Shaping a nanobody against an archaeal PIN domain protein

Our starting design is a nanobody, a single antibody domain with three binding loops, CDR1, CDR2 and CDR3, on a supporting framework. Its target is a PIN domain protein from Archaea, and at the outset it has no reliable placement on that protein. Every structure and binding effect here is inferred by computation, and none is observed in an experiment.

The target sequence: MPSGNTKFLLDTYAWIEYFRGSSKGEIVNDLIDSEIIYTSIISIAELSDKYYRENLSEEWQDRYRFIVSESYIIQLSMEIAQRSGTRKWKLREENEDIGLADAMIIETAIQKKLTLVSGDPHFENLDNLLFLK

The starting nanobody: QVQLVESGGGLVQVGGSLRLSCVVSGSVSRLKQIGWYRQAPGKRREMVADIIGRSNINYAGSVKGRFTISRDNAKKTSYLQMNNVKPEDTGVYYCRLFEGRDYWGQGTQVTVSS

This is the structural model for those sequences.
């Protein structure tokens, strides 16, 4: 049930800060407590890659179960996928370092009308962003 | 700072019941990931039961149907109800909270006697 007027998409950065227990992660913790939270399937892939590289596969299983329990997972639709390349190059007009995964997550937020939650400096000028400072 | 204190351990006869409590103090809003682990001498610490998020409750196969985990967020307390205990349930029981990092209690001894 929507209780407020805003729904949030946590990107990979936001989840990392939450699991790290940082001050930025406390903001994410508050959102998880009180708001409707979404997660892109792309962030699941990025997190699984990160934890495997870091030899933290057991920790990842716990964190994966948490993400699935506390958020709605958004799949990569054809509409998001086919527009993500254009999104990437548009974003690169301001920041040449933005990658395709970032663009897919941002396009997901746009198409689903979600407020993106991130502390990634590459995203600071995006519309409809809750920037983690 | 966050502290976890287990209580309720002790000696219990085979087939008996015991209720463990874990009281969490410090700056914690809710017990979002709270669980119970146990360790017998010479063995690795193993998960017994946990609650992950709003409603995801998991049990080790060896305790399923006999143990029940619960939590009371208002009291910042988790409970482990142990019914029909067996000798293999003997060990030190630890409470674990994940809140940005892991927090562990000091443990409470459970000894199942014949």
């Amino acid at each position: 049930m929507p209780s407020g007027n805003t729904k949030f998409l946590l990107d990979t950065y936001a989840w990392i800060e939450y699991f790290r227990g940082s001050s930025k992660g406390e903001i994410v913790n508050d959102l998880i407590d009180s708001e409707i939270i979404y997660t892109s399937i792309i962030s699941i892939a990025e997190l699984s890659d990160k934890y495997y590289r870091e030899n933290l596969s057991e920790e990842w299983q716990d964190r994966y179960r948490f993400i699935v329990s506390e958020s709605y997972i958004i799949q990569l639709s054809m509409e998001i996928a086919q527009r993500s390349g254009t999104r990437k190059w548009k974003l690169r007009e301001e920041n040449e370092d933005i990658g395709l995964a970032d663009a897919m997550i941002i396009e997901t937020a746009i198409q689903k009308k979600l407020t993106l939650v991130s502390g990634d400096p590459h995203f600071e000028n995006l519309d409809n962003l809750l920037f983690l400072k | 700072q966050v502290q976890l204190v287990e209580s309720g351990g002790g000696l219990v006869q085979v087939g008996g019941s015991l209720r463990l409590s874990c009281v969490v103090s410090g700056s914690v809003s809710r017990l979002k990931q709270i669980g119970w682990y146990r360790q017998a001498p010479g063995k690795r610490r193993e998960m017994v039961a946990d609650i992950i998020g709003r409603s995801n409750i998991n049990y080790a196969g060896s305790v399923k149907g006999r143990f029940t985990i619960s939590r009371d967020n208002a009291k910042k307390t988790s409970y482990l109800q142990m019914n029909n205990v067996k000798p293999e349930d003997t060990g030190v029981y630890y409470c674990r909270l994940f809140e940005g990092r892991d927090y562990w209690g000091q443990g409470t001894q459970v000894t199942v006697s014949s």

Residues are numbered sequentially along each chain, without an antibody numbering scheme. Swaps are always in the binder, and each variant is made from, and compared with, the best design so far.

What happens with Q33→R, which puts a positive charge in CDR1? The variant underperforms in silico. Neither glutamine nor arginine gives a trustworthy pose, so no contacts can explain the difference.

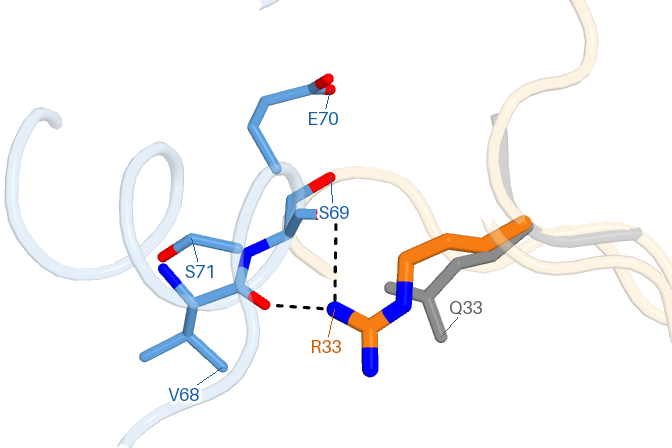
Q33→R near target V68, S69, E70 and S71, with the old binder laid onto the new pose; in close-ups the old side chain is gray, the new one orange and the target's residues blue. Throughout, dashed lines are the polar contacts of just the one model drawn; the text goes by what most predictions agree on, which may be fewer bonds.

How about G53→R, which replaces a flexible CDR2 glycine with a long, charged side chain? This ranks lower. The binder's placement is uncertain before and after, leaving the cause open, and we keep the starting design.

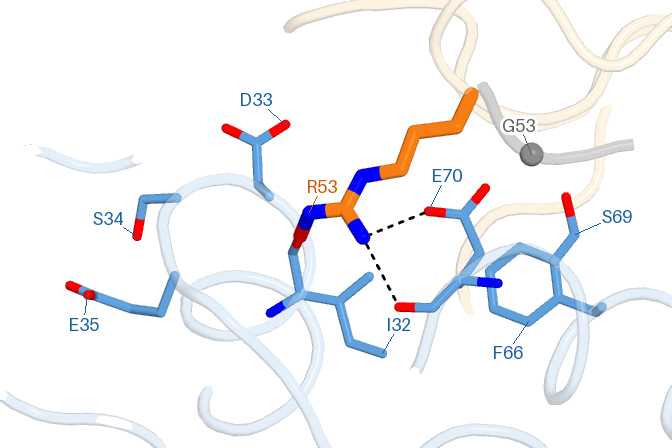
G53→R with target residues including D33, E35, F66 and E70.

What does an aromatic ring do in CDR1, with Q33→F? It is predicted to bind better. A credible pose appears, with the binder's F33 resting against D62 and F66 on a target helix. A ring can cover nonpolar surface on F66 that glutamine and arginine are less suited to, which may be what settles the binder. This is now the best design so far.

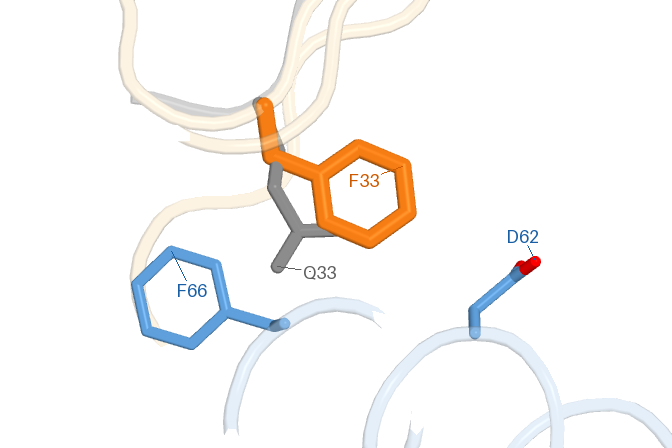
Q33→F beside target D62 and F66.

Now take F33→L/G100→S, a leucine in CDR1 and a serine in CDR3: how does the pair fare? It brings a large predicted loss. Previously F33 lay against target D62 and F66, and G100 grazed target Y18 through G21; now the pose is unreliable. Losing the ring is a plausible cause, but we cannot separate the two swaps.

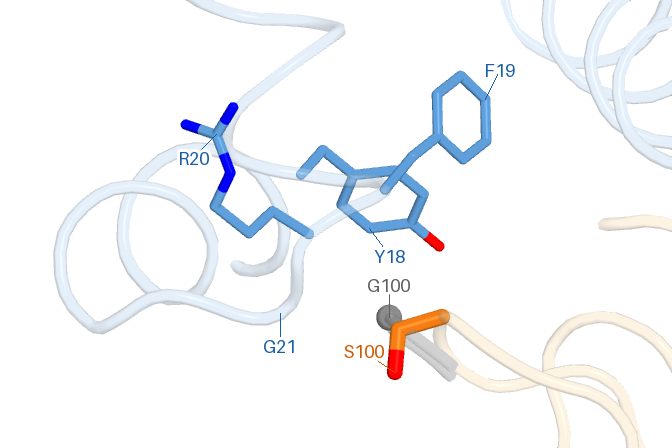
G100→S near target Y18, F19, R20 and G21.

What of N58→V/R96→E, a nonpolar residue in CDR2 and a charge reversal in CDR3? The variant ranks far lower and has no dependable pose. The binder's N58 only brushed target R65, whereas its R96 formed a salt bridge with target D62. Glutamate would face a like charge there, making that swap the likelier culprit, though it does not act alone here.

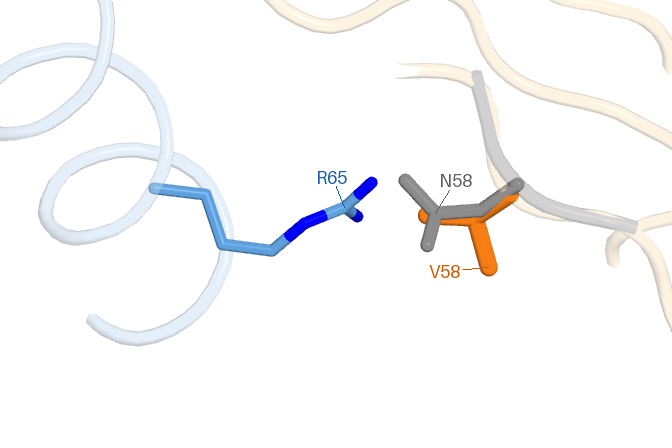
N58→V near target R65, with the variant laid onto the earlier design's pose.

And R96→Y by itself? This is expected to hurt greatly. The salt bridge to target D62 goes, along with any convincing pose. Tyrosine offers bulk and a hydroxyl but no positive charge, so both variants at this position suggest that the charge matters.

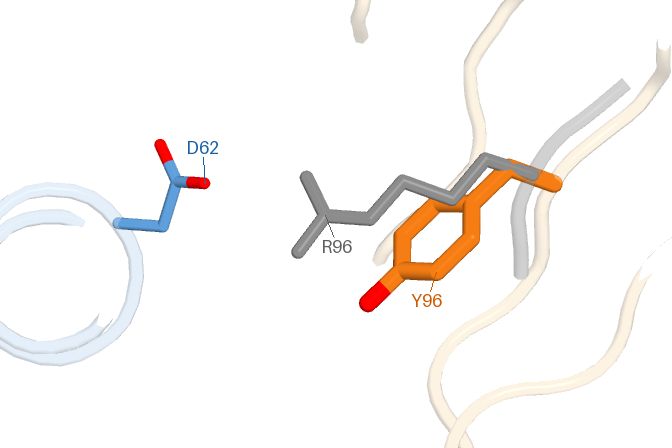
R96→Y beside target D62.

How does the design respond to S29→A/D50→E, which removes a CDR1 hydroxyl and lengthens a CDR2 acid? It ranks about level. The binder's S29 hydrogen-bonded to target D33, which alanine scarcely reaches, while E50 keeps the salt bridge that D50 made with target R65. The hydrogen bond seems dispensable and the acid's length flexible, unless opposing effects cancel. We carry neither swap forward.

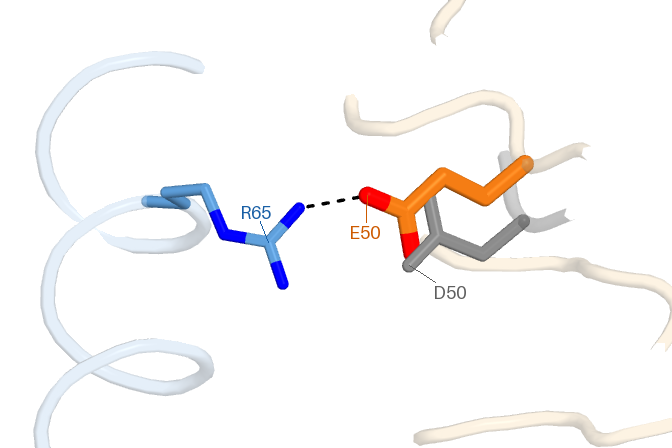
D50→E beside target R65.

What follows from I52→L/N56→D, both in CDR2? The pair is predicted to bind worse. I52 lay against target R65 and F66 and made a backbone hydrogen bond to S69. Leucine touches R65 and S69 but loses F66 and that bond. The binder's position 56, once lightly touching R65 and S69, now has no lasting contact. A looser fit of the loop may be responsible, through either swap.

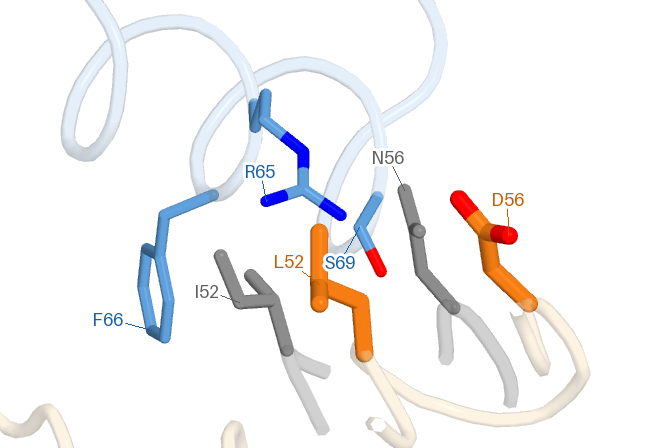
I52→L/N56→D with target R65, F66 and S69.

Consider K32→Q in CDR1: what comes of trading a charge for a neutral amide? The result is a large predicted loss, and the pose becomes uncertain. The binder's lysine made a salt bridge with target D33, hydrogen-bonded to N29 and leaned on I32 and F66. Glutamine is shorter and uncharged, so it probably cannot combine these jobs.

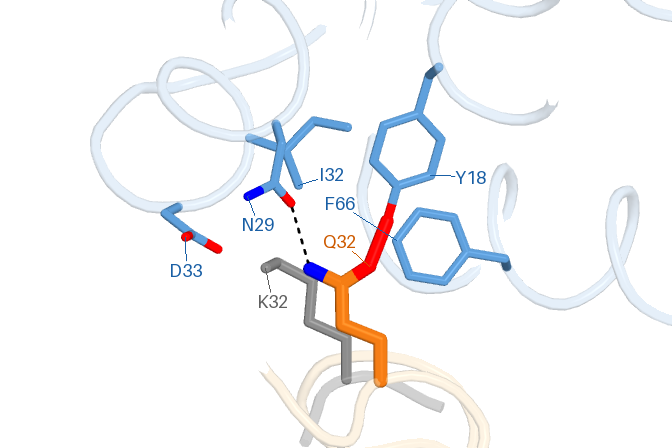
K32→Q with target Y18, N29, I32, D33 and F66.

What about R101→G, which removes a whole side chain from CDR3? It outperforms the best design so far by a wide margin in silico. Arginine had no consistent partner, but glycine makes a backbone-to-backbone hydrogen bond with target Y18. Its small size and freedom to bend probably let the loop approach.

The interface shifts elsewhere too. In the binder's framework, Y37 gains a hydrogen bond to target D62 and R44 a salt bridge with target E58, while R96 now also presses against D62. The binder's I52 and R54 lose backbone hydrogen bonds to target S69 and E70. We keep G101 alongside F33.

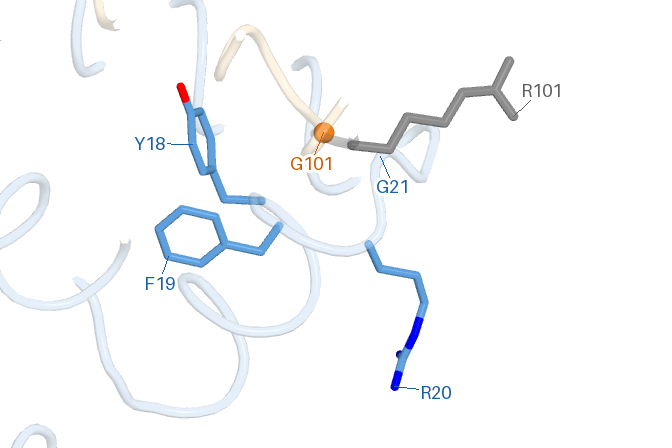
R101→G near target Y18, F19, R20 and G21.

Where do two small CDR3 side chains, E99→S/G101→A, take us? The variant underperforms badly in silico. E99 hydrogen-bonded to target N29, despite lying near the like-charged D33, and G101 bonded to target Y18. Neither replacement holds a contact, and the binder's recent gains at Y37, R44 and R96 vanish. Perhaps even a methyl group disturbs the turn at 101, but the serine may contribute too.

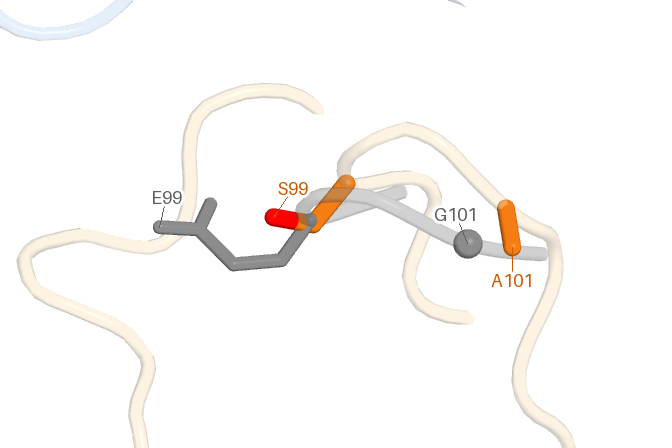
E99→S/G101→A, with the old binder laid onto the new pose and no target residue close enough to be drawn.

How does G100→N, an amide in the same loop, compare? It ranks lower. Glycine made a backbone hydrogen bond to target N29; asparagine makes one to Y18 and nestles against target Y18, G21, G25, E26 and N29. Meanwhile, the binder's Y37 loses its bond to D62 and its D102 loses a backbone bond to F19, although R96 escapes the nearby positive charge of target R63. Those lost bonds, or the cost of covering a polar amide, may outweigh the added contact.

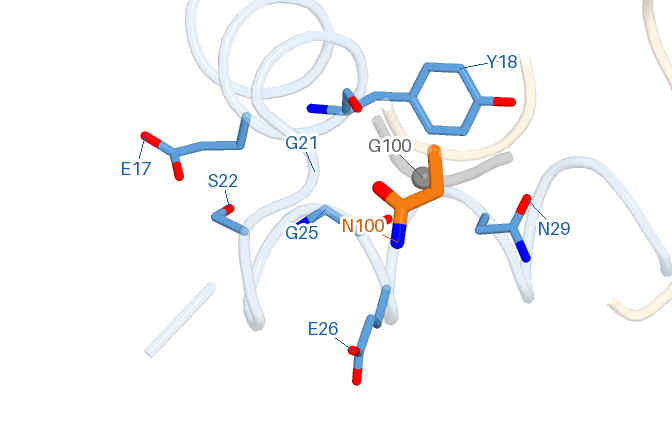
G100→N among target residues including Y18, G21, G25, E26 and N29.

And two aliphatic side chains in CDR3, F98→I/G100→L? This is a predicted gain. I98 keeps phenylalanine's contacts with target F19, D62, R63 and F66. L100 exchanges glycine's bond to N29 for a backbone bond to Y18 and touches the same target residues as asparagine did. A nonpolar group may suit that space better, although I98 could also account for the gain.

Elsewhere, the binder's R30 settles against target D33 and its I52 against S69. The binder's S29 and E99 lose their hydrogen bonds, and K32 leaves target I32. Both swaps join the best design so far.

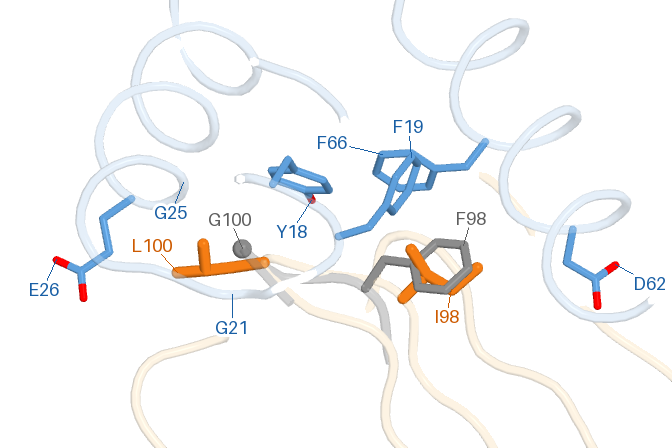
F98→I/G100→L with target residues including Y18, F19, G25, D62 and F66.

What does I52→Y, a ring in CDR2, change? The ranking is essentially unchanged. Tyrosine keeps isoleucine's contacts with target R65 and S69 but gives up F66. The binder's F33 gains contact with R65, while R44 loses its salt bridge with target E58. These changes may balance out, and isoleucine stays.

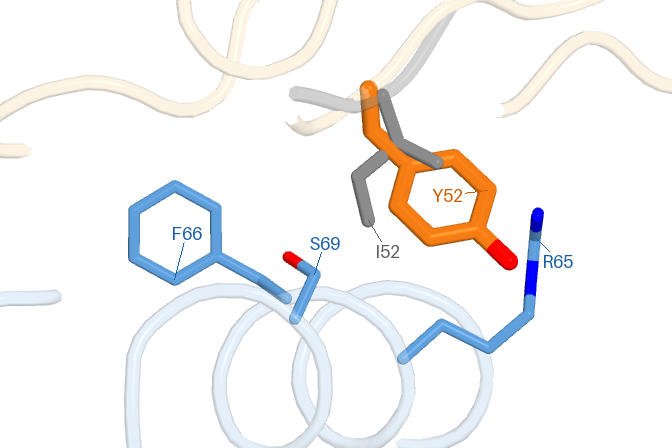
I52→Y with target R65, F66 and S69.

What is the effect of E99→L, an acid turned nonpolar in CDR3? It is predicted to bind far worse. Both side chains merely skim target Y18 and N29, and the only loss elsewhere is the binder's R30 resting on target D33. The contacts do not explain so large a drop. Glutamate might support the loop's shape or charge balance, and we retain it.

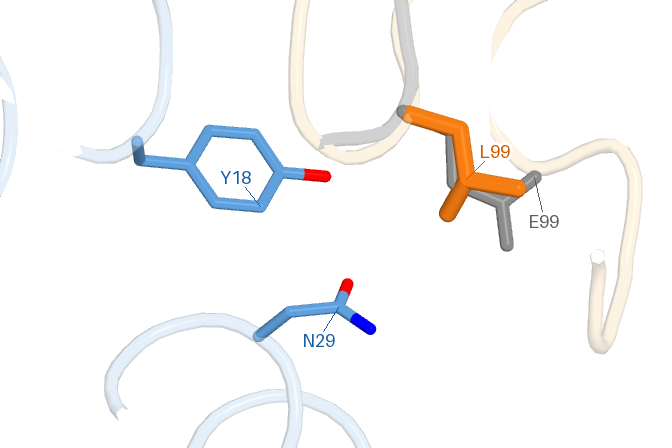
E99→L near target Y18 and N29.

The best design overall therefore carries Q33→F/F98→I/G100→L/R101→G. It ranks far above the start and has a confidently predicted interface.

Its sequence: QVQLVESGGGLVQVGGSLRLSCVVSGSVSRLKFIGWYRQAPGKRREMVADIIGRSNINYAGSVKGRFTISRDNAKKTSYLQMNNVKPEDTGVYYCRLIELGDYWGQGTQVTVSS

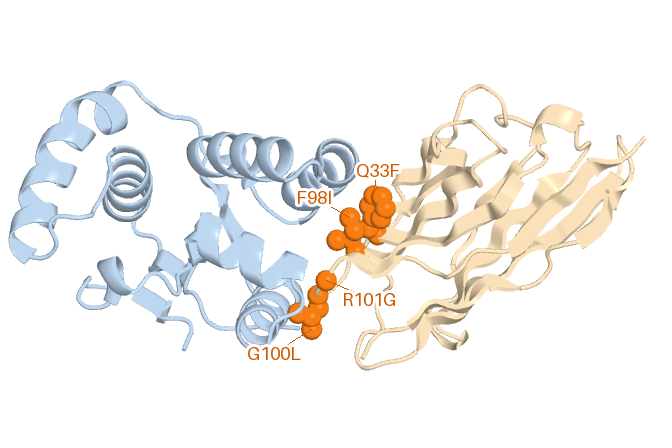
The whole final complex, with the target pale blue, the binder pale orange and side chains that differ from the start as orange spheres.

So what does this target want from a binder? The predictions favor nonpolar cover around F66 on its largely helical face, supplied by an aromatic residue at binder position 33 and isoleucines at 52 and 98, with tyrosine tolerated at 52. They favor a CDR3 backbone that can bond to target Y18, with glycine at 101 and, at least alongside I98, leucine at 100.

Around that core, they favor complementary charges. The binder's K32 and R30 meet target D33, its R96 meets D62 and its R44 meets E58, while its acids at 50 and 102 meet target R65 and R63. The framework's Y37 adds a hydrogen bond to target D62. Of these pairings, only those of K32 and R96 are supported by single swaps.

The predictions argue against removing either of those positive charges, and against arginine at binder positions 33, 53 or 101, asparagine at 100 and leucine at 99. They favor keeping the binder's E99, however little of the target it touches.